# Substitutions in a minibinder against 8-oxo-dGTP diphosphatase

The binder covered the edge of a β-sheet, an adjacent helix and nearby loops on 8-oxo-dGTP diphosphatase from Gammaproteobacteria. This surface mixed exposed backbone with nonpolar and charged side chains.

Target sequence: MISECVSFLLIQDEQVLLEKRADDKASDPSLIAIPGGHIEPGESQLDTLIRELKEELDVIPDSHHYLCSLYHPTNELQLIHYYVIPSWTGQIKSLEAETVFWHEMQSAPIDVAADVVAVSEYFRVYSSL

Starting binder, 87 residues: MLEVEVEIDDEKGTVLVTISQNGASWELEVKKDEYLPYVAVSPDGDVRVNLFDRIELKLYVYAVRYNEETGEVTAELVEESPTPPLR

Folding the sequences together gives this model.
């Protein structure tokens, strides 16, 4: 079975918002990753995007752009849909992760291989538009 | 449009990637403890296989396409670079 997720690249001044996972997570504590979450039954990707942005960061996207989908072979197969969020309403808060922080995209210290691929796709596809 | 299927075989410890269109296919099977294959699908339908070599710490990127003239699905290496250990 495939687990579907949405992840979101909030981008400002060539920086991307990253999260540091809490130390008490059962798997992969303290990892640095792009924020996101699972699609719940009955949700579209957009429904999930809006809900997770509110739940994790307390923001509402002003716009969104689909970037790519990535099959991620973990203990279970994940399909992650990545979106670029260039603008939002609200002040970013860290509501679920230990912290969130801005980092230059080209040198982002991402621990999760899937998210590294997503940043590479951003530079290949989005910046050339 | 290229269709992607990824299958994890925990008993063999392998990942099988199948990319197909119009009855033609390209396949890659790797051991999970040696390689991690991440398949990216772009909005224009481009498919890329990002193959992380966990032993040599290298990233290989293959662009996969369907050739309408030959009816084949093929993969072309478009990037080879070093990488830090990733999860």
């Amino acid at each position: 079975m495939i687990s579907e997720c949405v992840s979101f690249l909030l981008i400002q001044d060539e920086q991307v918002l990253l999260e540091k996972r809490a130390d008490d997570k059962a798997s992969d504590p303290s990892l640095i990753a792009i924020p996101g979450g699972h699609i719940e039954p009955g949700e579209s990707q957009l429904d999930t995007l809006i809900r997770e942005l509110k739940e994790e960061l307390d923001v509402i996207p002003d716009s969104h752009h689909y970037l790519c989908s990535l099959y991620h072979p973990t203990n279970e197969l994940q399909l992650i849909h990545y979106y670029v969020i260039p603008s939002w309403t609200g002040q970013i808060k860290s509501l679920e992760a230990e912290t969130v922080f801005w980092h230059e995209m080209q040198s982002a210290p991402i621990d999760v291989a899937a998210d590294v691929v997503a940043v590479s796709e951003y530079f290949r596809v989005y910046s050339s538009l | 449009m290229l269709e992607v299927e990824v299958e994890i075989d925990d008993e063999k410890g392998t990942v099988l990637v199948t990319i197909s269109q119009n009855g033609a296919s390209w396949e890659l099977e790797v051991k999970k403890d040696e390689y991690l294959p991440y398949v990216a699908v772009s909005p224009d339908g481009d498919v890329r296989v990002n193959l992380f070599d966990r032993i040599e710490l290298k990233l290989y990127v293959y662009a996969v396409r369907y050739n309408e003239e030959t009816g084949e699905v093929t993969a072309e290496l478009v990037e080879e670079s070093p990488t830090p250990p990733l999860r």

The binder's fourth strand paired with the target strand at S69 and Y71, while its fifth strand faced the target helix and its C-terminal tail lay against target D111 and A113. All structures and binding effects here were computed, and none was measured. Each candidate was compared with its parent, the best design up to that point.

## N50E and L86K

Predicted binding by the N50E/L86K variant trailed that of the parent by a wide margin. Binder N50, on the fifth strand, had rested on target V117, and L86, in the tail, on target A113 and V116. The candidate could not be placed reliably on the target. Charged groups probably suited this nonpolar helix face poorly, although the two effects could not be separated. The parent was kept.

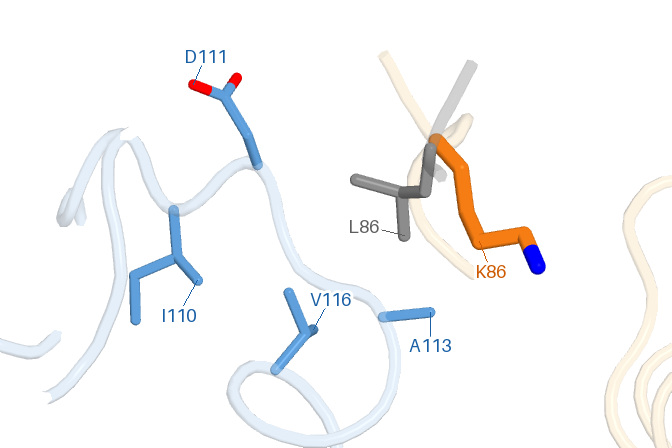
L86K near target I110, D111, A113 and V116, with the old side chain in gray, the new one in orange and target residues in blue. These views use one predicted model apiece and draw its polar contacts as dashes; the text counts only contacts that most of the models share.

## D46S

In silico, D46S raised affinity for the target. Binder D46, on the fifth strand, had only grazed target R124, whereas serine hydrogen-bonded to it. Binder R48 also gained a salt bridge with target E121, while the backbone of binder V41 lost its hydrogen bond to target Y66. Removing a nearby negative charge may have freed R48 to pair with the target. D46S was carried forward.

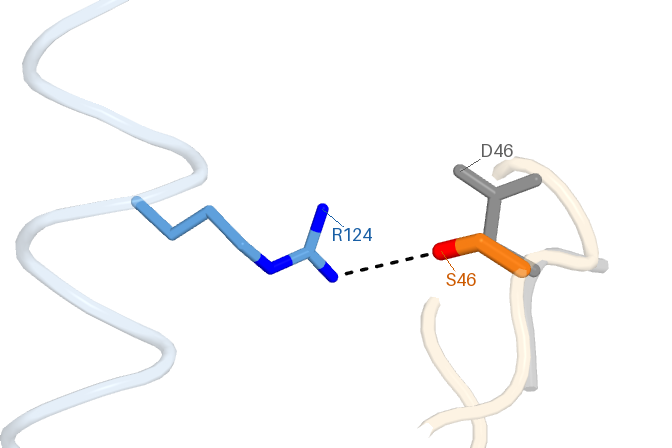
D46S beside target R124.

## I8P and T83V

With I8P and T83V adopted, the target was expected to be held about equally tightly. Binder I8, on the first strand, had touched target P73, E76 and L77, and proline retained only L77. Tail position 83 made no lasting contact with either side chain. The reduced packing appeared tolerable, but the parent stayed.

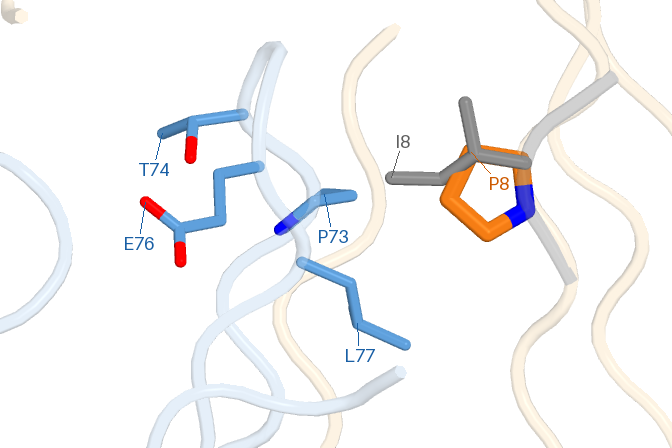
I8P with target P73, T74, E76 and L77.

## I8E and L86S

Modelled binding by the I8E/L86S variant fell behind that of the parent. Binder position 8 lost its contacts with target P73, E76 and L77, position 86 let go of target D111, A113 and V116, and the binder sat differently. Loss of nonpolar packing at either site could have been responsible. Neither substitution was kept.

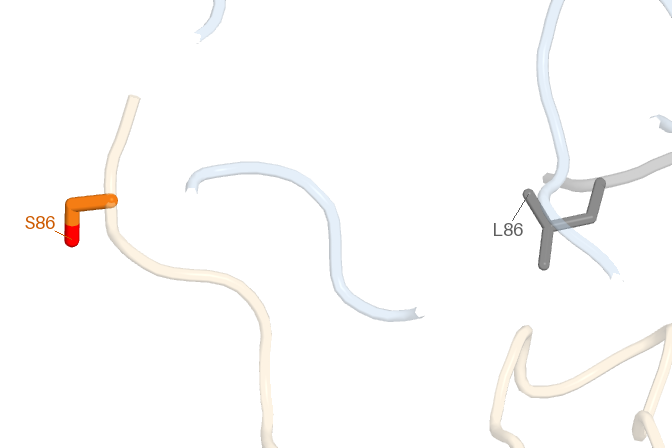
L86S, with the old binder laid onto the new pose and no target residue near enough to draw.

## V6E and A40Y

In silico, V6E with A40Y lowered affinity sharply. Binder V6, on the first strand, had lain against target Y71 and L77, and A40, on the pairing strand, against target L70 and E121. No dependable arrangement of the complex emerged. A buried carboxylate, a ring crowding the paired strands, or both might explain this. The candidate was dropped.

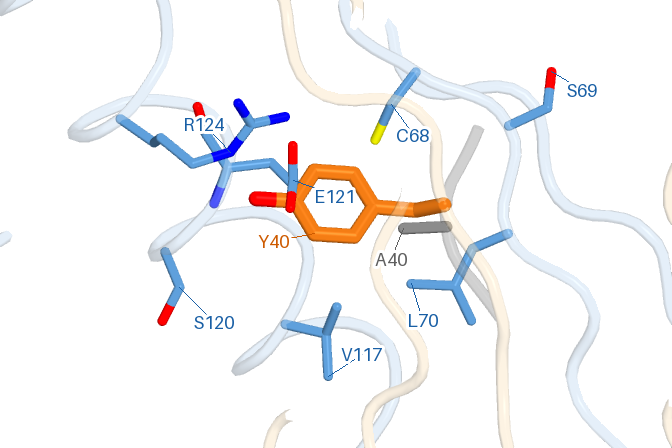
A40Y laid onto the parent's pose, among target residues including L70, V117, E121 and R124.

## P43A and R87Q

With P43A and R87Q in place, the target was predicted to be held far more tightly. In the binder loop after the pairing strand, A43 kept proline's contacts with target Y66 and L67 and added a backbone hydrogen bond with L67, plausibly through the amide hydrogen that proline lacks. At the binder's C-terminus, Q87 gave up a salt bridge with target D28 but still touched target L31 and bonded through its backbone to target D111 and A113.

Binder V41 regained its bond to target Y66, and target R124 exchanged a hydrogen bond with binder S42 for a salt bridge with binder D44. Neither substitution was tested alone, and both were carried forward.

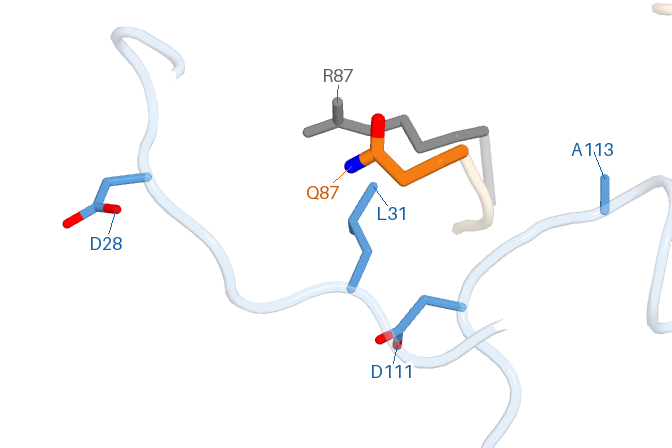
R87Q with target D28, L31, D111 and A113.

## Y38V and P84K

Computed binding by the Y38V/P84K variant surpassed that of the parent. On the pairing strand, binder Y38 had contacted target L70, H72, P73 and A113, whereas valine settled against L70, A114 and V117. In the tail, where P84 had no stable partner, lysine formed a salt bridge with target D111 and a hydrogen bond to the backbone of target I110. Binder V6 also reached target P73, and binder L36 and Q87 reached target H72. A closer fit, the new charge pair or both may have helped. Both substitutions were retained.

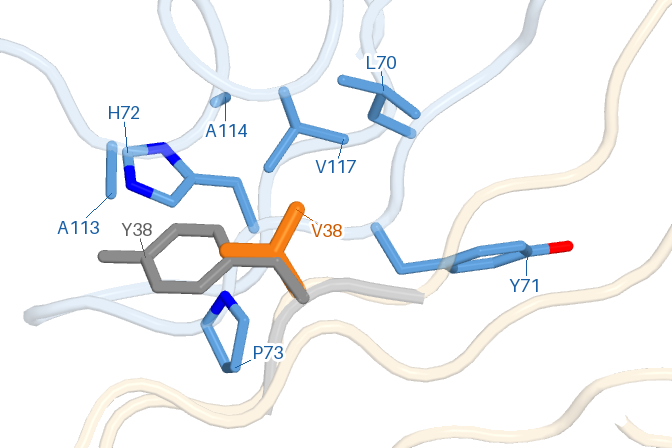
Y38V amid target L70, H72, P73, A113, A114 and V117.

## L36I and V41F

In silico, L36I with V41F left affinity about unchanged. On the fourth strand, binder position 36 shifted from target H72 and P73 to A113. Binder F41 kept valine's backbone bonds to target Y66 and S69, and its ring added no packing. Other changes may have balanced out: binder K32 bonded to the backbone of target T74, for example, while binder V6 lost target P73. The parent was kept.

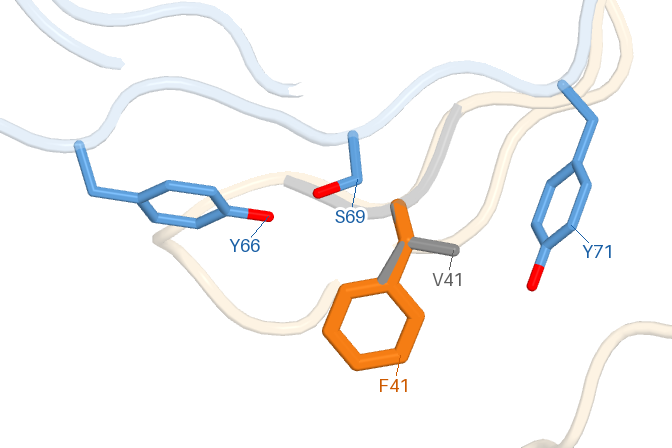
V41F with target Y66, S69 and Y71.

## V6I and P85K

Were V6I and P85K adopted, the target would be held about as tightly, according to the prediction. Binder I6 met target Y71, P73 and L77 just as valine had, and tail position 85 engaged the target neither before nor after. Neither substitution was taken up.

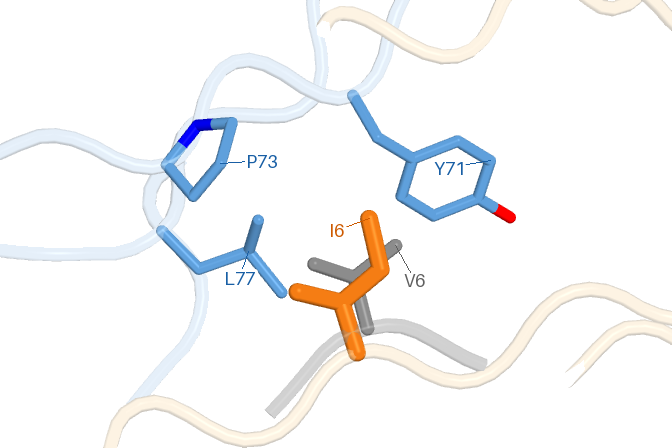
V6I against target Y71, P73 and L77.

## V6M and S42A

Predicted binding by the V6M/S42A variant resembled that of the parent. Binder M6 preserved the packing against target Y71, P73 and L77. On the pairing strand, A42 lacked the hydroxyl that had bonded to target E121, and binder V41 lost its bond to target Y66. The contacts did not explain why these losses cost so little. The parent remained.

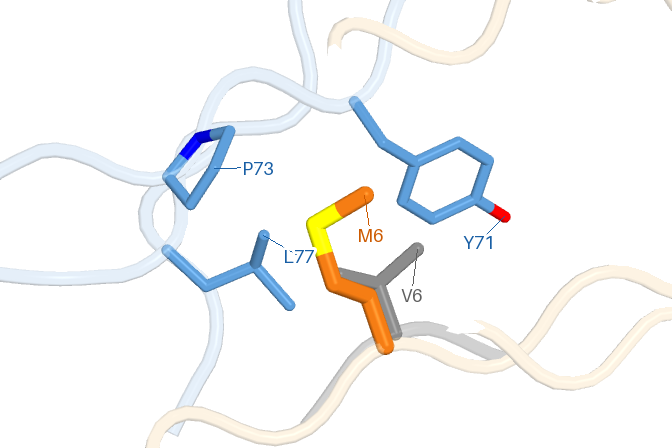
V6M against target Y71, P73 and L77.

## V15I and E56R

In silico, V15I with E56R made little difference to affinity. On the binder's second strand, isoleucine touched target P73 as valine had. The charge reversal fell in a binder loop with no persistent target contact. Neither was kept.

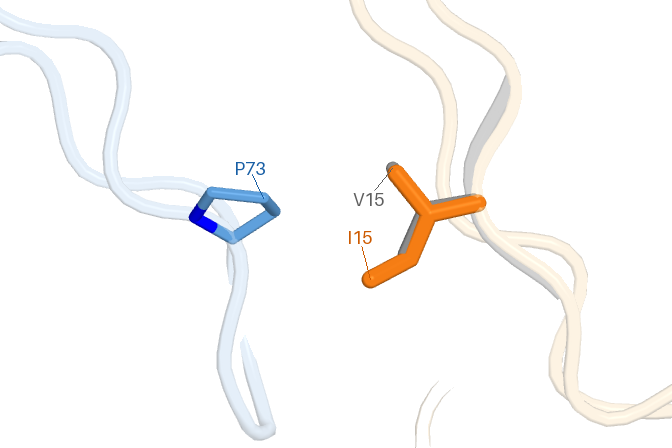
V15I beside target P73.

## V6I and S42W

With V6I and S42W adopted, the target was expected to be held more weakly. Binder position 6 kept its partners. W42 replaced serine's hydrogen bond with packing against target C68, E121 and R124. Next to it, binder A43 lost its hold on target L67, including the backbone bond, and binder D44 lost its salt bridge with target R124. The bulky ring may have displaced this loop, though S42W was not tested alone. The candidate was set aside.

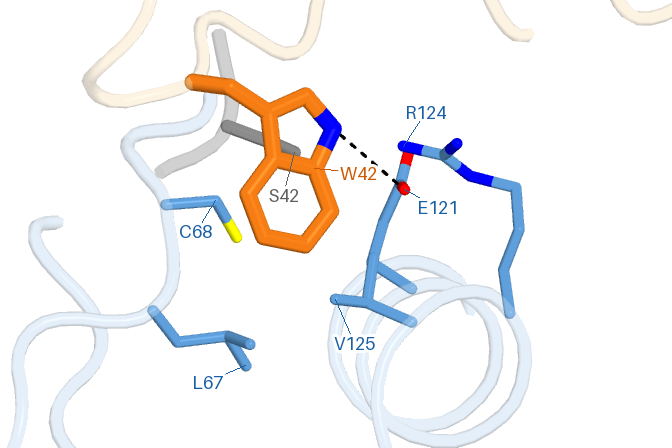
S42W with target L67, C68, E121, R124 and V125.

## A43S

Modelled binding by the A43S variant was close to that of the parent. Serine preserved alanine's contacts with target Y66 and L67, including the backbone pairing. Its additional hydrogen bond to the L67 backbone brought no clear benefit, perhaps because the hydroxyl had to shed water to form it. Alanine stayed.

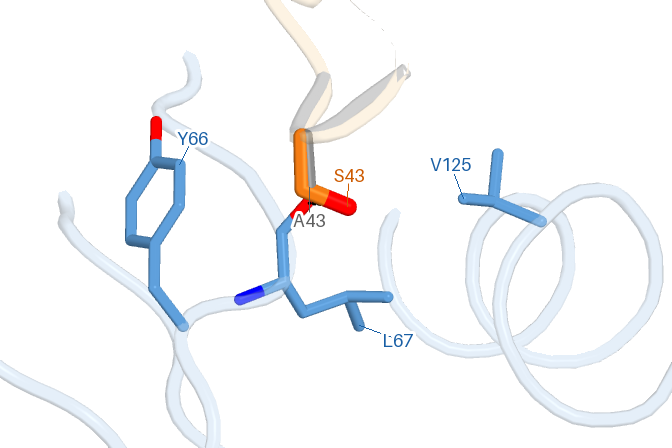
A43S with target Y66, L67 and V125.

## V6I and Q87L

In silico, V6I with Q87L did not appreciably alter affinity. Binder I6 touched target Y71 and L77 but this time missed P73. Binder L87 reproduced glutamine's contact with target L31 and its backbone bonds to target H72, D111 and A113, suggesting that the terminus gripped mostly through its main chain. The parent was retained.

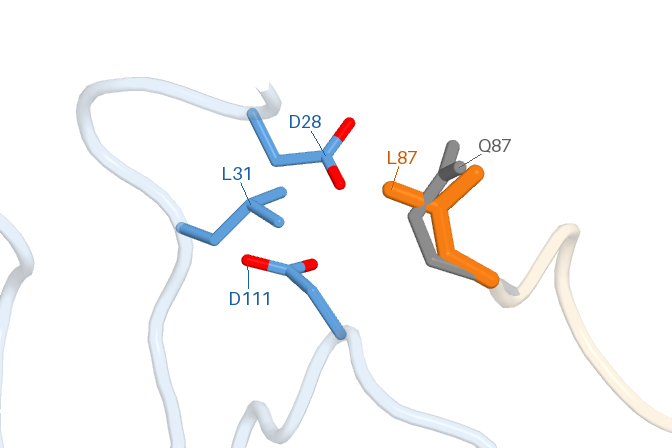
Q87L with target D28, L31 and D111.

## P37V and K84L

With P37V and K84L in place, the target was predicted to be held about equally tightly. On the fourth strand, binder P37 had rested on target P73, which valine only brushed. Binder L84 lost lysine's bonds to target I110 and D111. Binder L36 left target H72 and P73 and, along with V38, picked up target A113, which may have compensated. Neither substitution was carried forward.

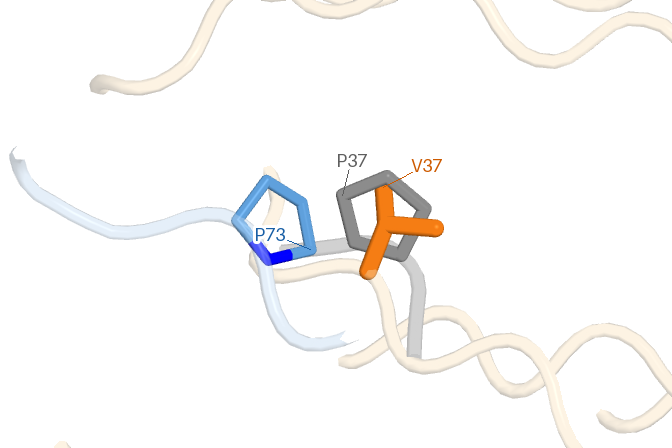
P37V beside target P73.

## R48K

Computed binding by the R48K variant resembled that of the parent. On the binder's fifth strand, lysine kept arginine's salt bridge with target E121 and likewise lay against the positively charged target R124. Either cation seemed to serve, and arginine stayed.

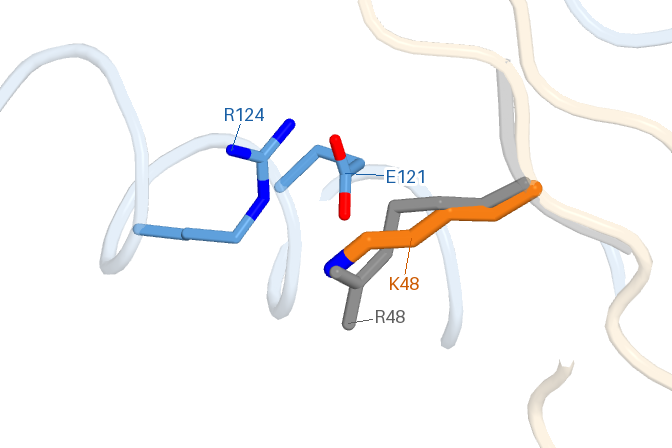
R48K with target E121 and R124.

## D46S, P43A, R87Q, Y38V and P84K together

The best design carried these five substitutions. Its predicted binding was far better than that of the starting binder, and its interface was modelled with confidence.

Final sequence: MLEVEVEIDDEKGTVLVTISQNGASWELEVKKDEYLPVVAVSADGSVRVNLFDRIELKLYVYAVRYNEETGEVTAELVEESPTKPLQ

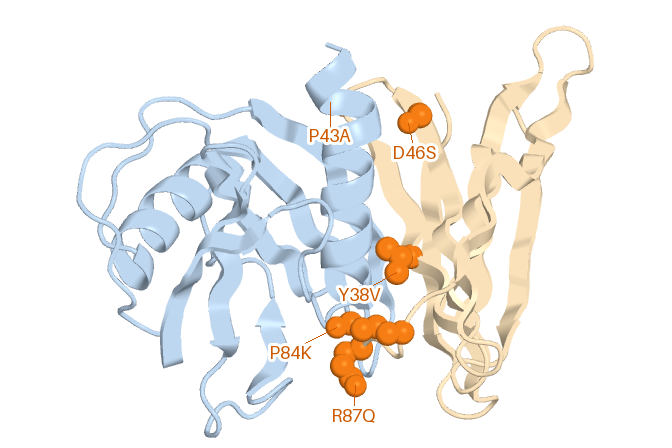
The whole final complex, with the target in pale blue, the binder in pale orange and side chains that differ from the start as orange spheres.

## What this target wanted from a binder

The predictions favored backbone pairing from binder V39, V41 and A43 to target Y71, S69 and L67. Alanine and serine both suited position 43, where proline could not donate a backbone hydrogen bond. Along this stretch, the better designs had compact side chains: valine at 38, alanine at 40, and serine or alanine at 42.

They also favored nonpolar cover on both sides of the paired strands. Valine, isoleucine or methionine at binder position 6 fitted target Y71 and L77, with isoleucine or proline nearby at 8, while binder L86 covered target A113 and V116. Target E121 and R124 were best met by polar binder residues: D44, serine rather than aspartate at 46, and arginine or lysine at 48. The binder's tail bonded through its backbone with either glutamine or leucine at 87, and the K84 salt bridge appeared dispensable.

The features to avoid, inferred only from paired substitutions, were charged or polar replacements at binder positions 6, 8 and 86, a carboxylate at 50, and large aromatic rings at 40 or 42.